# Substitutions in a minibinder against an Alkalihalobacillus phosphatase

The target was a phosphatase from Alkalihalobacillus, possibly one domain of the full protein: MSKTHILFICTGNTCRSPLAEILLKEKAGSQFDVQSAGIYAFPGSPASAGTTEVLEKRNLKADEHLSQALTLDLVDWADVVLTMTESHRQQLISQYPEHEIKTYSLTSFVEEVGDISDPFGGPVEVYEQTAQQLEYLLHKLIKKLT

The starting design was a 65-residue minibinder: QYSEAEIRRMMQELYGRIAAKIDRQGGPSPKQAEILERMLEVKRNFRGEASLEEFAALFREFMRQ

Co-folded model of the target and the binder:
Amino acid sequence: MSKTHILFICTGNTCRSPLAEILLKEKAGSQFDVQSAGIYAFPGSPASAGTTEVLEKRNLKADEHLSQALTLDLVDWADVVLTMTESHRQQLISQYPEHEIKTYSLTSFVEEVGDISDPFGGPVEVYEQTAQQLEYLLHKLIKKLT
Amino acid sequence: QYSEAEIRRMMQELYGRIAAKIDRQGGPSPKQAEILERMLEVKRNFRGEASLEEFAALFREFMRQ
């Protein structure tokens, strides 16, 4: 009945995790409530230009995104927390050890290896590779949870 | 000389570079974490170009760590 609550985590909440959030909402928003946050976010920042551009190529908008810092309330809200990297997972568990059980890197959660590398500072082609990687992983996520 | 919006954009860009460095190293050192808190306090108490000057000094201190 109720939607599964998904929280995506990266460092700044401007490049990777907003991209994951918006892509998952487009692909499966009837089944999931989705948010994203940054462990070291500068609150109120818009999505990066690269993230906005790769979403626009998909006829999606990032113009309502404003970065938010990770909080205990967000972790409590989530049914599962999915980090862009294993390092993010370790940092989150260090801050909120009681939530270790629901916290995974996205890749390991869907039985893949590796991390989702930060495209910051790279050209739009790097952001496009990141978006394609996320689309692949999110397809597996949806199959796993539905 | 700079508008409020331009100053905020410059602060956001500097912080984006810090976030990228933190990401590559797997989190901030204790000294870096102290500097981040000072930077976020400067943001919360925004005073125009004076805030940009403080932010830039803190950015340089962070990068030396």

The site consisted mostly of target loops, bearing T11, G12, the stretch from Y40 to P46, D118 and F120, with helices contributing R16, S87, H88 and Q91. The binder met it mainly through helix 1, with further contacts from the following loop and helices 2 and 3.

All structures and outcomes were computed, with each effect judged by how a predicted interface scored against another, and nothing was measured. Each candidate was built on and compared with the working design, the best found up to that point.

## 1. G16L + I22S

This pair in helix 1 was far inferior by the score. Binder G16 had only grazed target F120, while I22 had packed against target T11 and Y40. The candidate could not be placed reliably on the target. Leucine may have crowded the interface, or serine may have removed useful nonpolar surface.

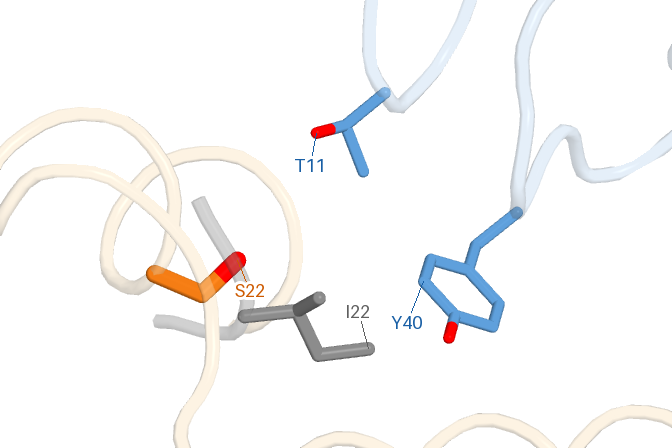
I22S beside target T11 and Y40, with the old side chain gray, the new one orange and target residues blue. In every panel, a dashed line is a polar contact in that particular model; some don't hold up in repeat predictions, and the text doesn't count them.

## 2. A20V + D23T

Binding was predicted to be severely impaired by A20V + D23T, also in helix 1. A20 had rested on target F120. D23 had hydrogen-bonded to target T11 and H88 and formed a salt bridge with target R16. No dependable binding arrangement emerged. Threonine lacks the charge for that bridge, a plausible cause, although valine could have contributed.

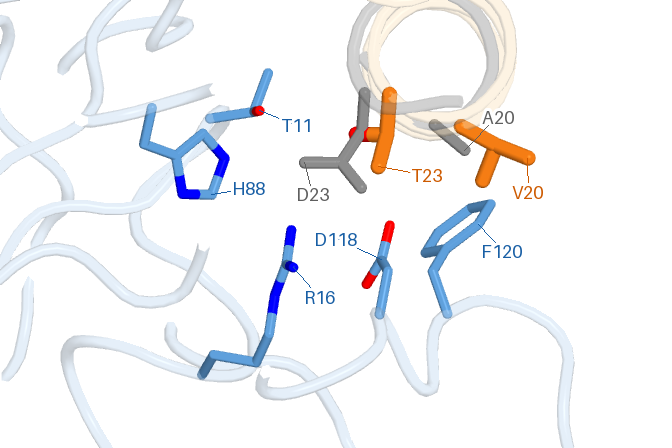
D23T and A20V, overlaid on the earlier design's pose, with target T11, R16, H88, D118 and F120.

## 3. D23E

Lengthening the acid with D23E proved inferior by the score. Glutamate kept both hydrogen bonds and the salt bridge, but packed against target D118 instead of T11. The aspartate had already been near that like charge, and the extra methylene probably made the repulsion harder to avoid.

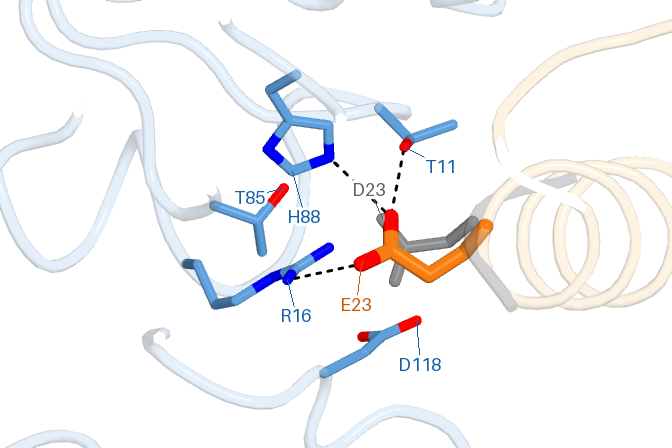
D23E among target T11, R16, T85, H88 and D118.

## 4. D23N

D23N was predicted to impair binding greatly, and the model found no convincing placement. Asparagine is about the size of aspartate and can still form hydrogen bonds, but it cannot form a salt bridge with target R16. Together with the milder result for glutamate, this suggested that charge mattered most here and length came second.

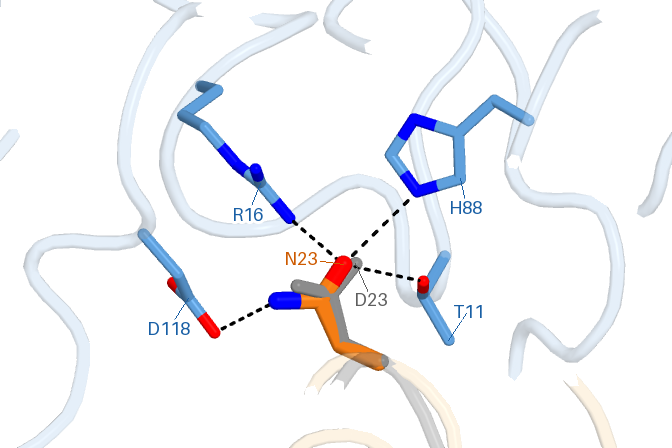
D23N with target T11, R16, H88 and D118.

## 5. Q12T + A19K

By the score, these two helix 1 substitutions were far inferior. Binder Q12 had packed on target F42, and A19 had lightly touched target T11. The new complex was too uncertain for its contacts to be read. A long, charged lysine may not have fitted, or the shorter, branched threonine may have served F42 poorly.

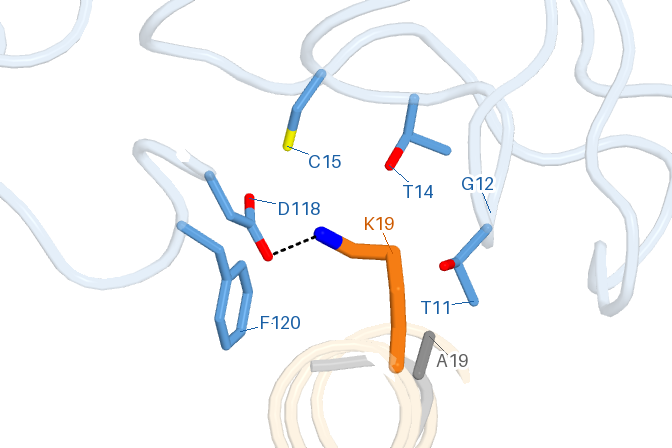
A19K with target T11, G12, T14, C15, D118 and F120.

## 6. A19G + A20F

The model predicted that A19G + A20F would impair binding. Glycine lay in faint contact with target T11 and D118, and phenylalanine added packing on D118 to the existing contact with target F120. Nearby, binder I22 lost its packing on T11. Glycine tends to loosen helices, but this candidate could not separate the two substitutions.

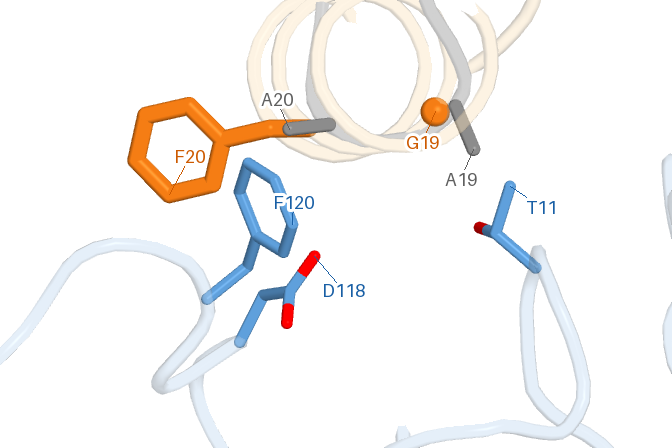
A20F and A19G near target T11, D118 and F120.

## 7. I22S + G26V

Combining I22S with the loop substitution G26V gave a far inferior score. I22 had covered target T11 and Y40, and G26 had brushed target S87 and Q91. The binder's position became uncertain, as in the other candidate containing I22S. That cast suspicion on the serine, although valine could also have strained a loop that relied on glycine's flexibility.

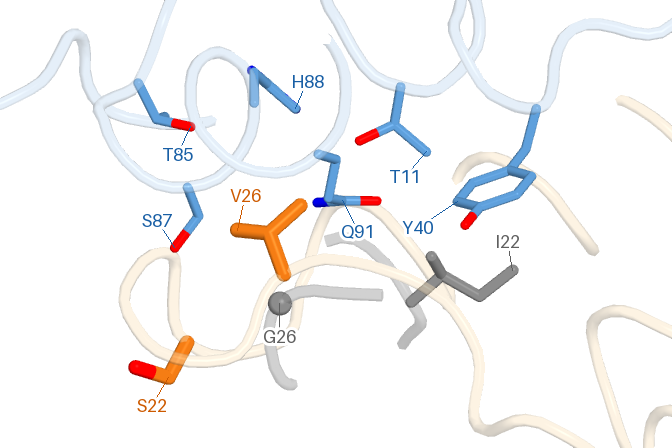
G26V and I22S with target T11, Y40, T85, S87, H88 and Q91.

## 8. F55Y

F55Y, in helix 3, left the score essentially unchanged. Tyrosine packed on target F42 as phenylalanine had, so the hydroxyl appeared to be tolerated. Binder L36 and M39 gained contact with F42, and Y15 with target G12, without any predicted benefit. The starting sequence remained the working design.

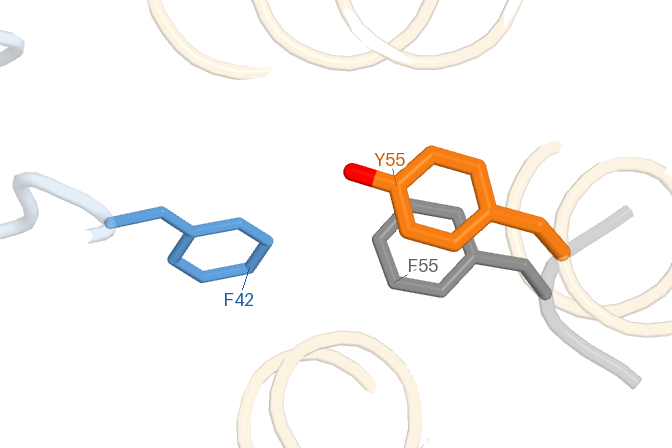
F55Y beside target F42.

## 9. Y15L + L40I

This pair, in helices 1 and 2, was inferior by the score. Binder Y15 had hydrogen-bonded to the backbone of target Y40 and packed on target A41 and F42. Leucine kept only the F42 contact, while binder I40 met F42 as L40 had. Binder A20 lost target F120, although other contacts formed elsewhere. The missing hydrogen bond was a likely, but unisolated, cause.

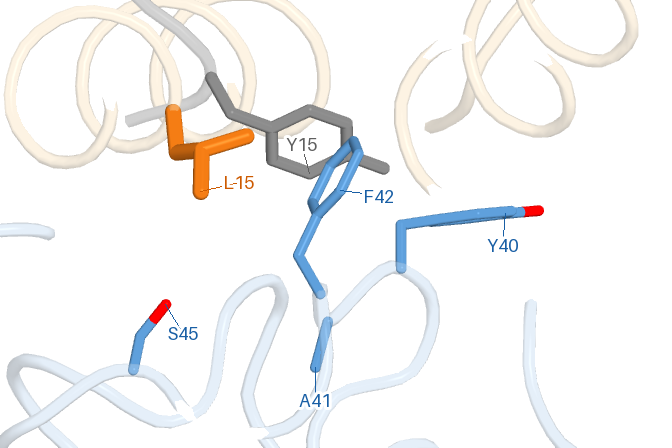
Y15L with target Y40, A41, F42 and S45.

## 10. I18V + L36I

I18V + L36I was predicted to improve binding. Position 18, in helix 1, had no consistent target contact before or after, and position 36, in helix 2, packed on target Y40 in both forms. Binder Y15 gained packing against Y40. The reshaped hydrophobic side chains may have seated the helices better, though neither could be credited alone. Both entered the working design.

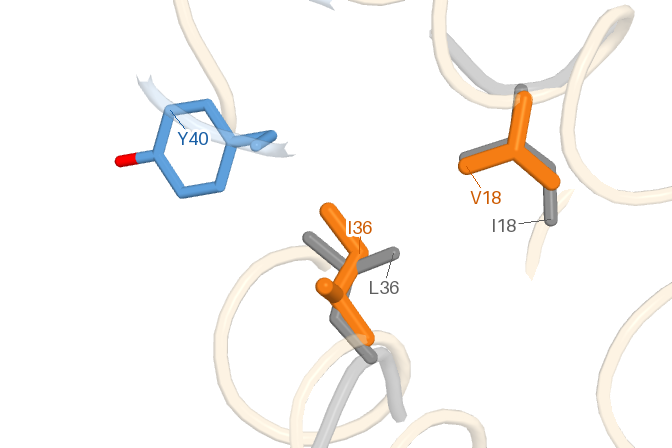
L36I and I18V, shown with target Y40.

## 11. Y15W + K43Y

Introducing Y15W + K43Y made the candidate far inferior by the score. Tryptophan retained the hydrogen bond to the target Y40 backbone and the packing on Y40 and F42. In helix 2, binder K43 had packed on target F42 and P43 and hydrogen-bonded to the P43 backbone, whereas tyrosine kept only F42. The visible losses were at position 43, but tryptophan's bulk may also have counted.

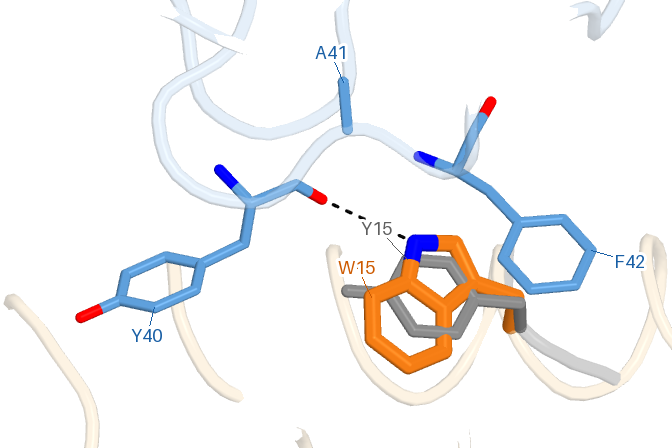
Y15W with target Y40, A41 and F42.

## 12. G16A

With G16A, the candidate was superior by the score. Glycine had scarcely reached target F120, whereas alanine's methyl group packed against it. Alanine also favors helices more than glycine does, so it may have both filled a small gap and steadied helix 1. The working design now carried G16A, I18V and L36I.

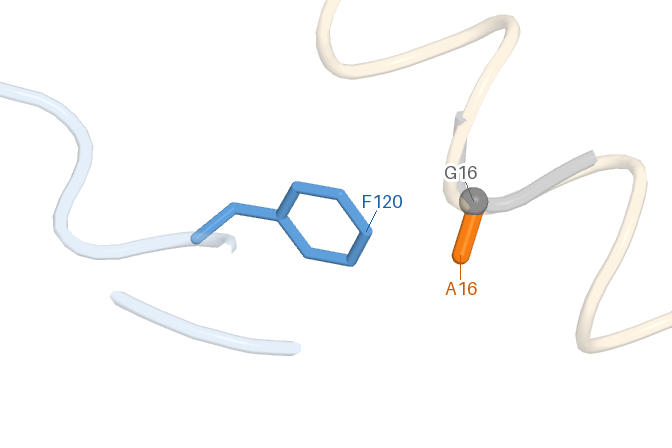
G16A beside target F120.

## 13. F55V

F55V was predicted to impair binding. Valine no longer made steady contact with target F42. Binder V18 and I36 gained contact with that ring, but M11 and Q12 lost it, and Y15 lost its hydrogen bond to target Y40. Since tyrosine had been tolerated, a large ring at position 55 seemed to help hold F42 in place.

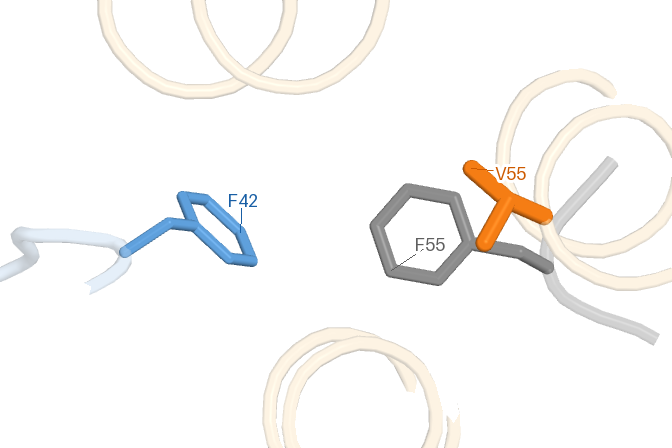
F55V with target F42.

## 14. A20G + F55H

The score marked A20G + F55H as far inferior. Glycine gave up the packing on target F120 and only skimmed target D118. Histidine, smaller and more polar than phenylalanine, made no lasting target contact. As with F55V, binder M11 and Q12 lost target F42, and Y15 lost its hydrogen bond. Both aromatic patches were disturbed, which may explain the size of the drop.

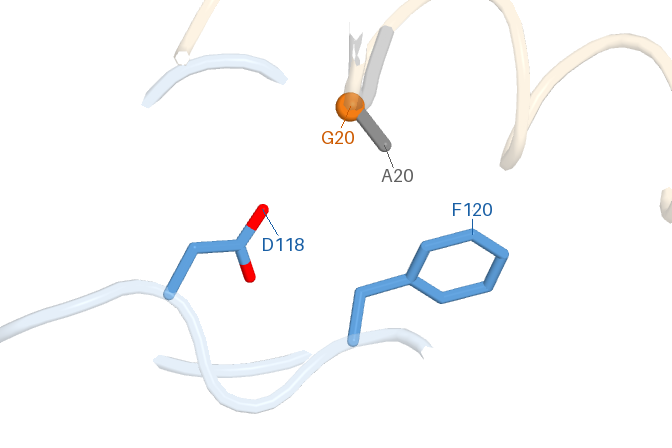
A20G near target D118 and F120.

## 15. A19M

A large impairment of binding was predicted for A19M. Alanine had just touched target T11 and G12, and methionine packed against both. However, binder M11 and Q12 lost target F42, and Y15 lost its packing on target Y40. The longer side chain probably wedged helix 1 away from the surface, a reading consistent with the earlier candidate containing A19K.

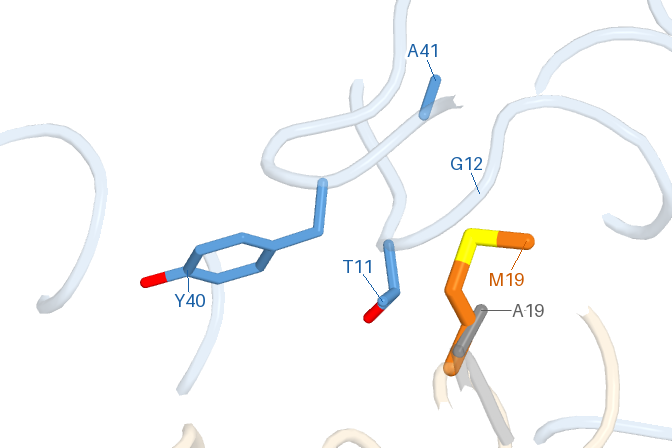
A19M among target T11, G12, Y40 and A41.

## 16. Y15F + A20M

Y15F + A20M came out inferior by the score. Phenylalanine preserved the packing on target Y40, A41 and F42 but lacked the hydroxyl for the hydrogen bond to the Y40 backbone. Methionine still packed on target F120, while binder G26 lost a backbone hydrogen bond to target Q91. The result echoed the candidate containing Y15L, although neither isolated position 15.

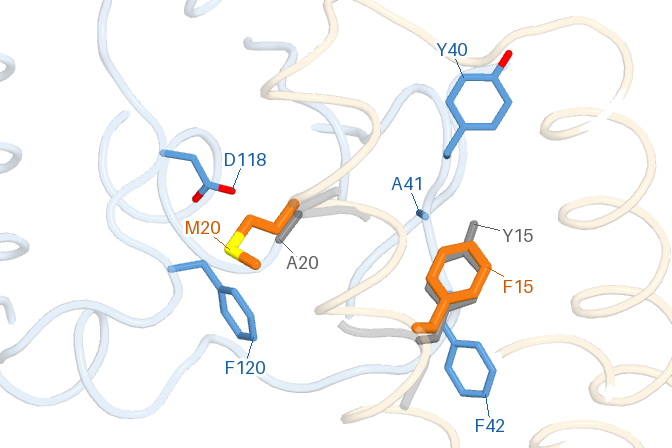
Y15F and A20M with target Y40, A41, F42, D118 and F120.

## 17. P28A

Predicted binding was about the same after the loop substitution P28A. Alanine packed on target Y40 as proline had, and binder D23 gained contact with target D118. A small nonpolar side chain apparently sufficed without proline's rigidity. The working design kept P28.

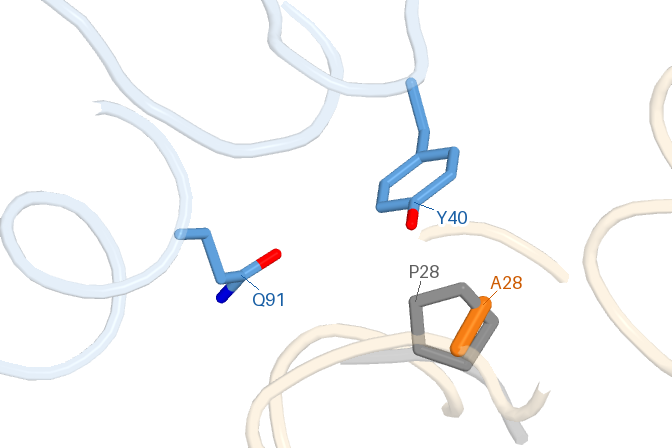
P28A with target Y40 and Q91.

## 18. A19G

On its own, A19G was inferior by the score. Glycine kept a faint contact with target T11 but not G12, and binder Y15 lost its packing on target A41. Given the methionine result, alanine seemed to suit this tight spot, supporting the helix without crowding the target.

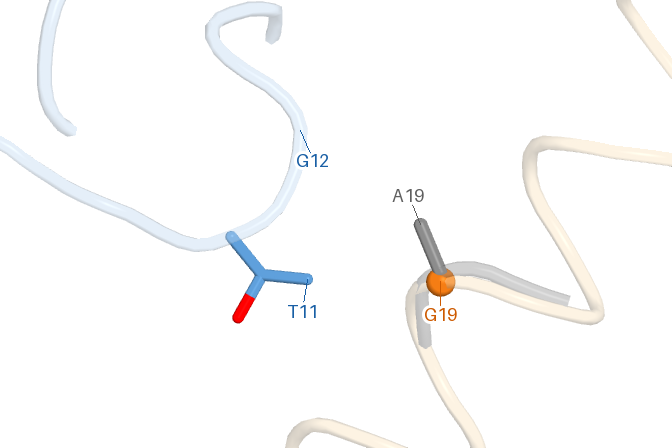
A19G beside target T11 and G12.

## 19. A20F

A20F alone made no appreciable difference to the score and was not kept. Phenylalanine packed on target D118 as well as F120, so there was evidently room for it, though no predicted gain. This pointed to glycine as the liability in A19G + A20F, although that pair had been tested on an earlier working design.

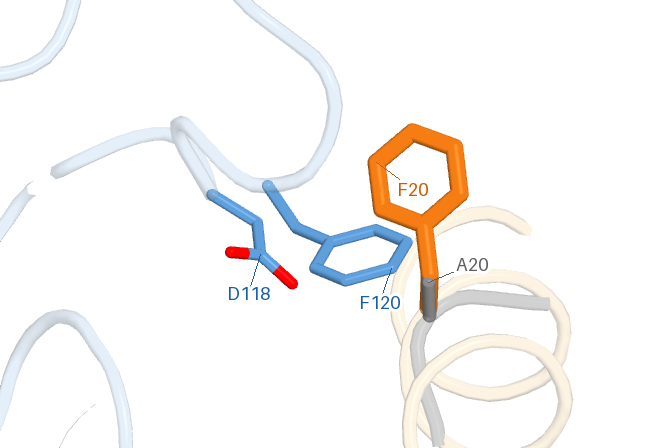
A20F with target D118 and F120.

## The final design and what the target favored

The best design carried G16A + I18V + L36I. It was far superior to the start by the score, and its interface was predicted with confidence: QYSEAEIRRMMQELYARVAAKIDRQGGPSPKQAEIIERMLEVKRNFRGEASLEEFAALFREFMRQ

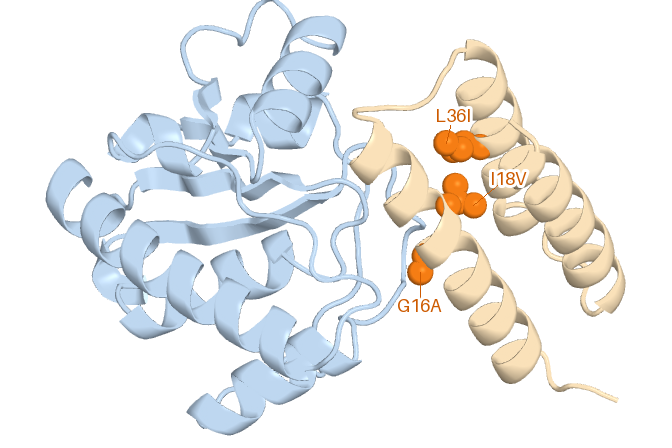
The final complex, with the target pale blue, the binder pale orange and the side chains that differ from the start as orange spheres.

The predictions favored a short acid at binder position 23, pairing with target R16 and hydrogen-bonding to target T11 and H88. A longer acid fared worse, and a neutral amide much worse.

Target Y40 and F42 formed the main packing surface. Binder Y15 touched both and hydrogen-bonded to the Y40 backbone, while I22, P28 and I36 covered Y40, and M11, Q12, L40, K43 and F55 surrounded F42. Position 55 favored phenylalanine or tyrosine. Keeping Y15, a hydrophobic residue at 22 and the K43 hydrogen bond to target P43 also looked preferable, although that evidence came only from paired substitutions.

Along helix 1, the predictions favored alanine at position 16, against target F120, and at position 19, against target T11 and G12. Position 20 accepted alanine or phenylalanine, and position 28 proline or alanine. They argued against glycine or long side chains at 19, valine at 55, and any loss of the negative charge at 23.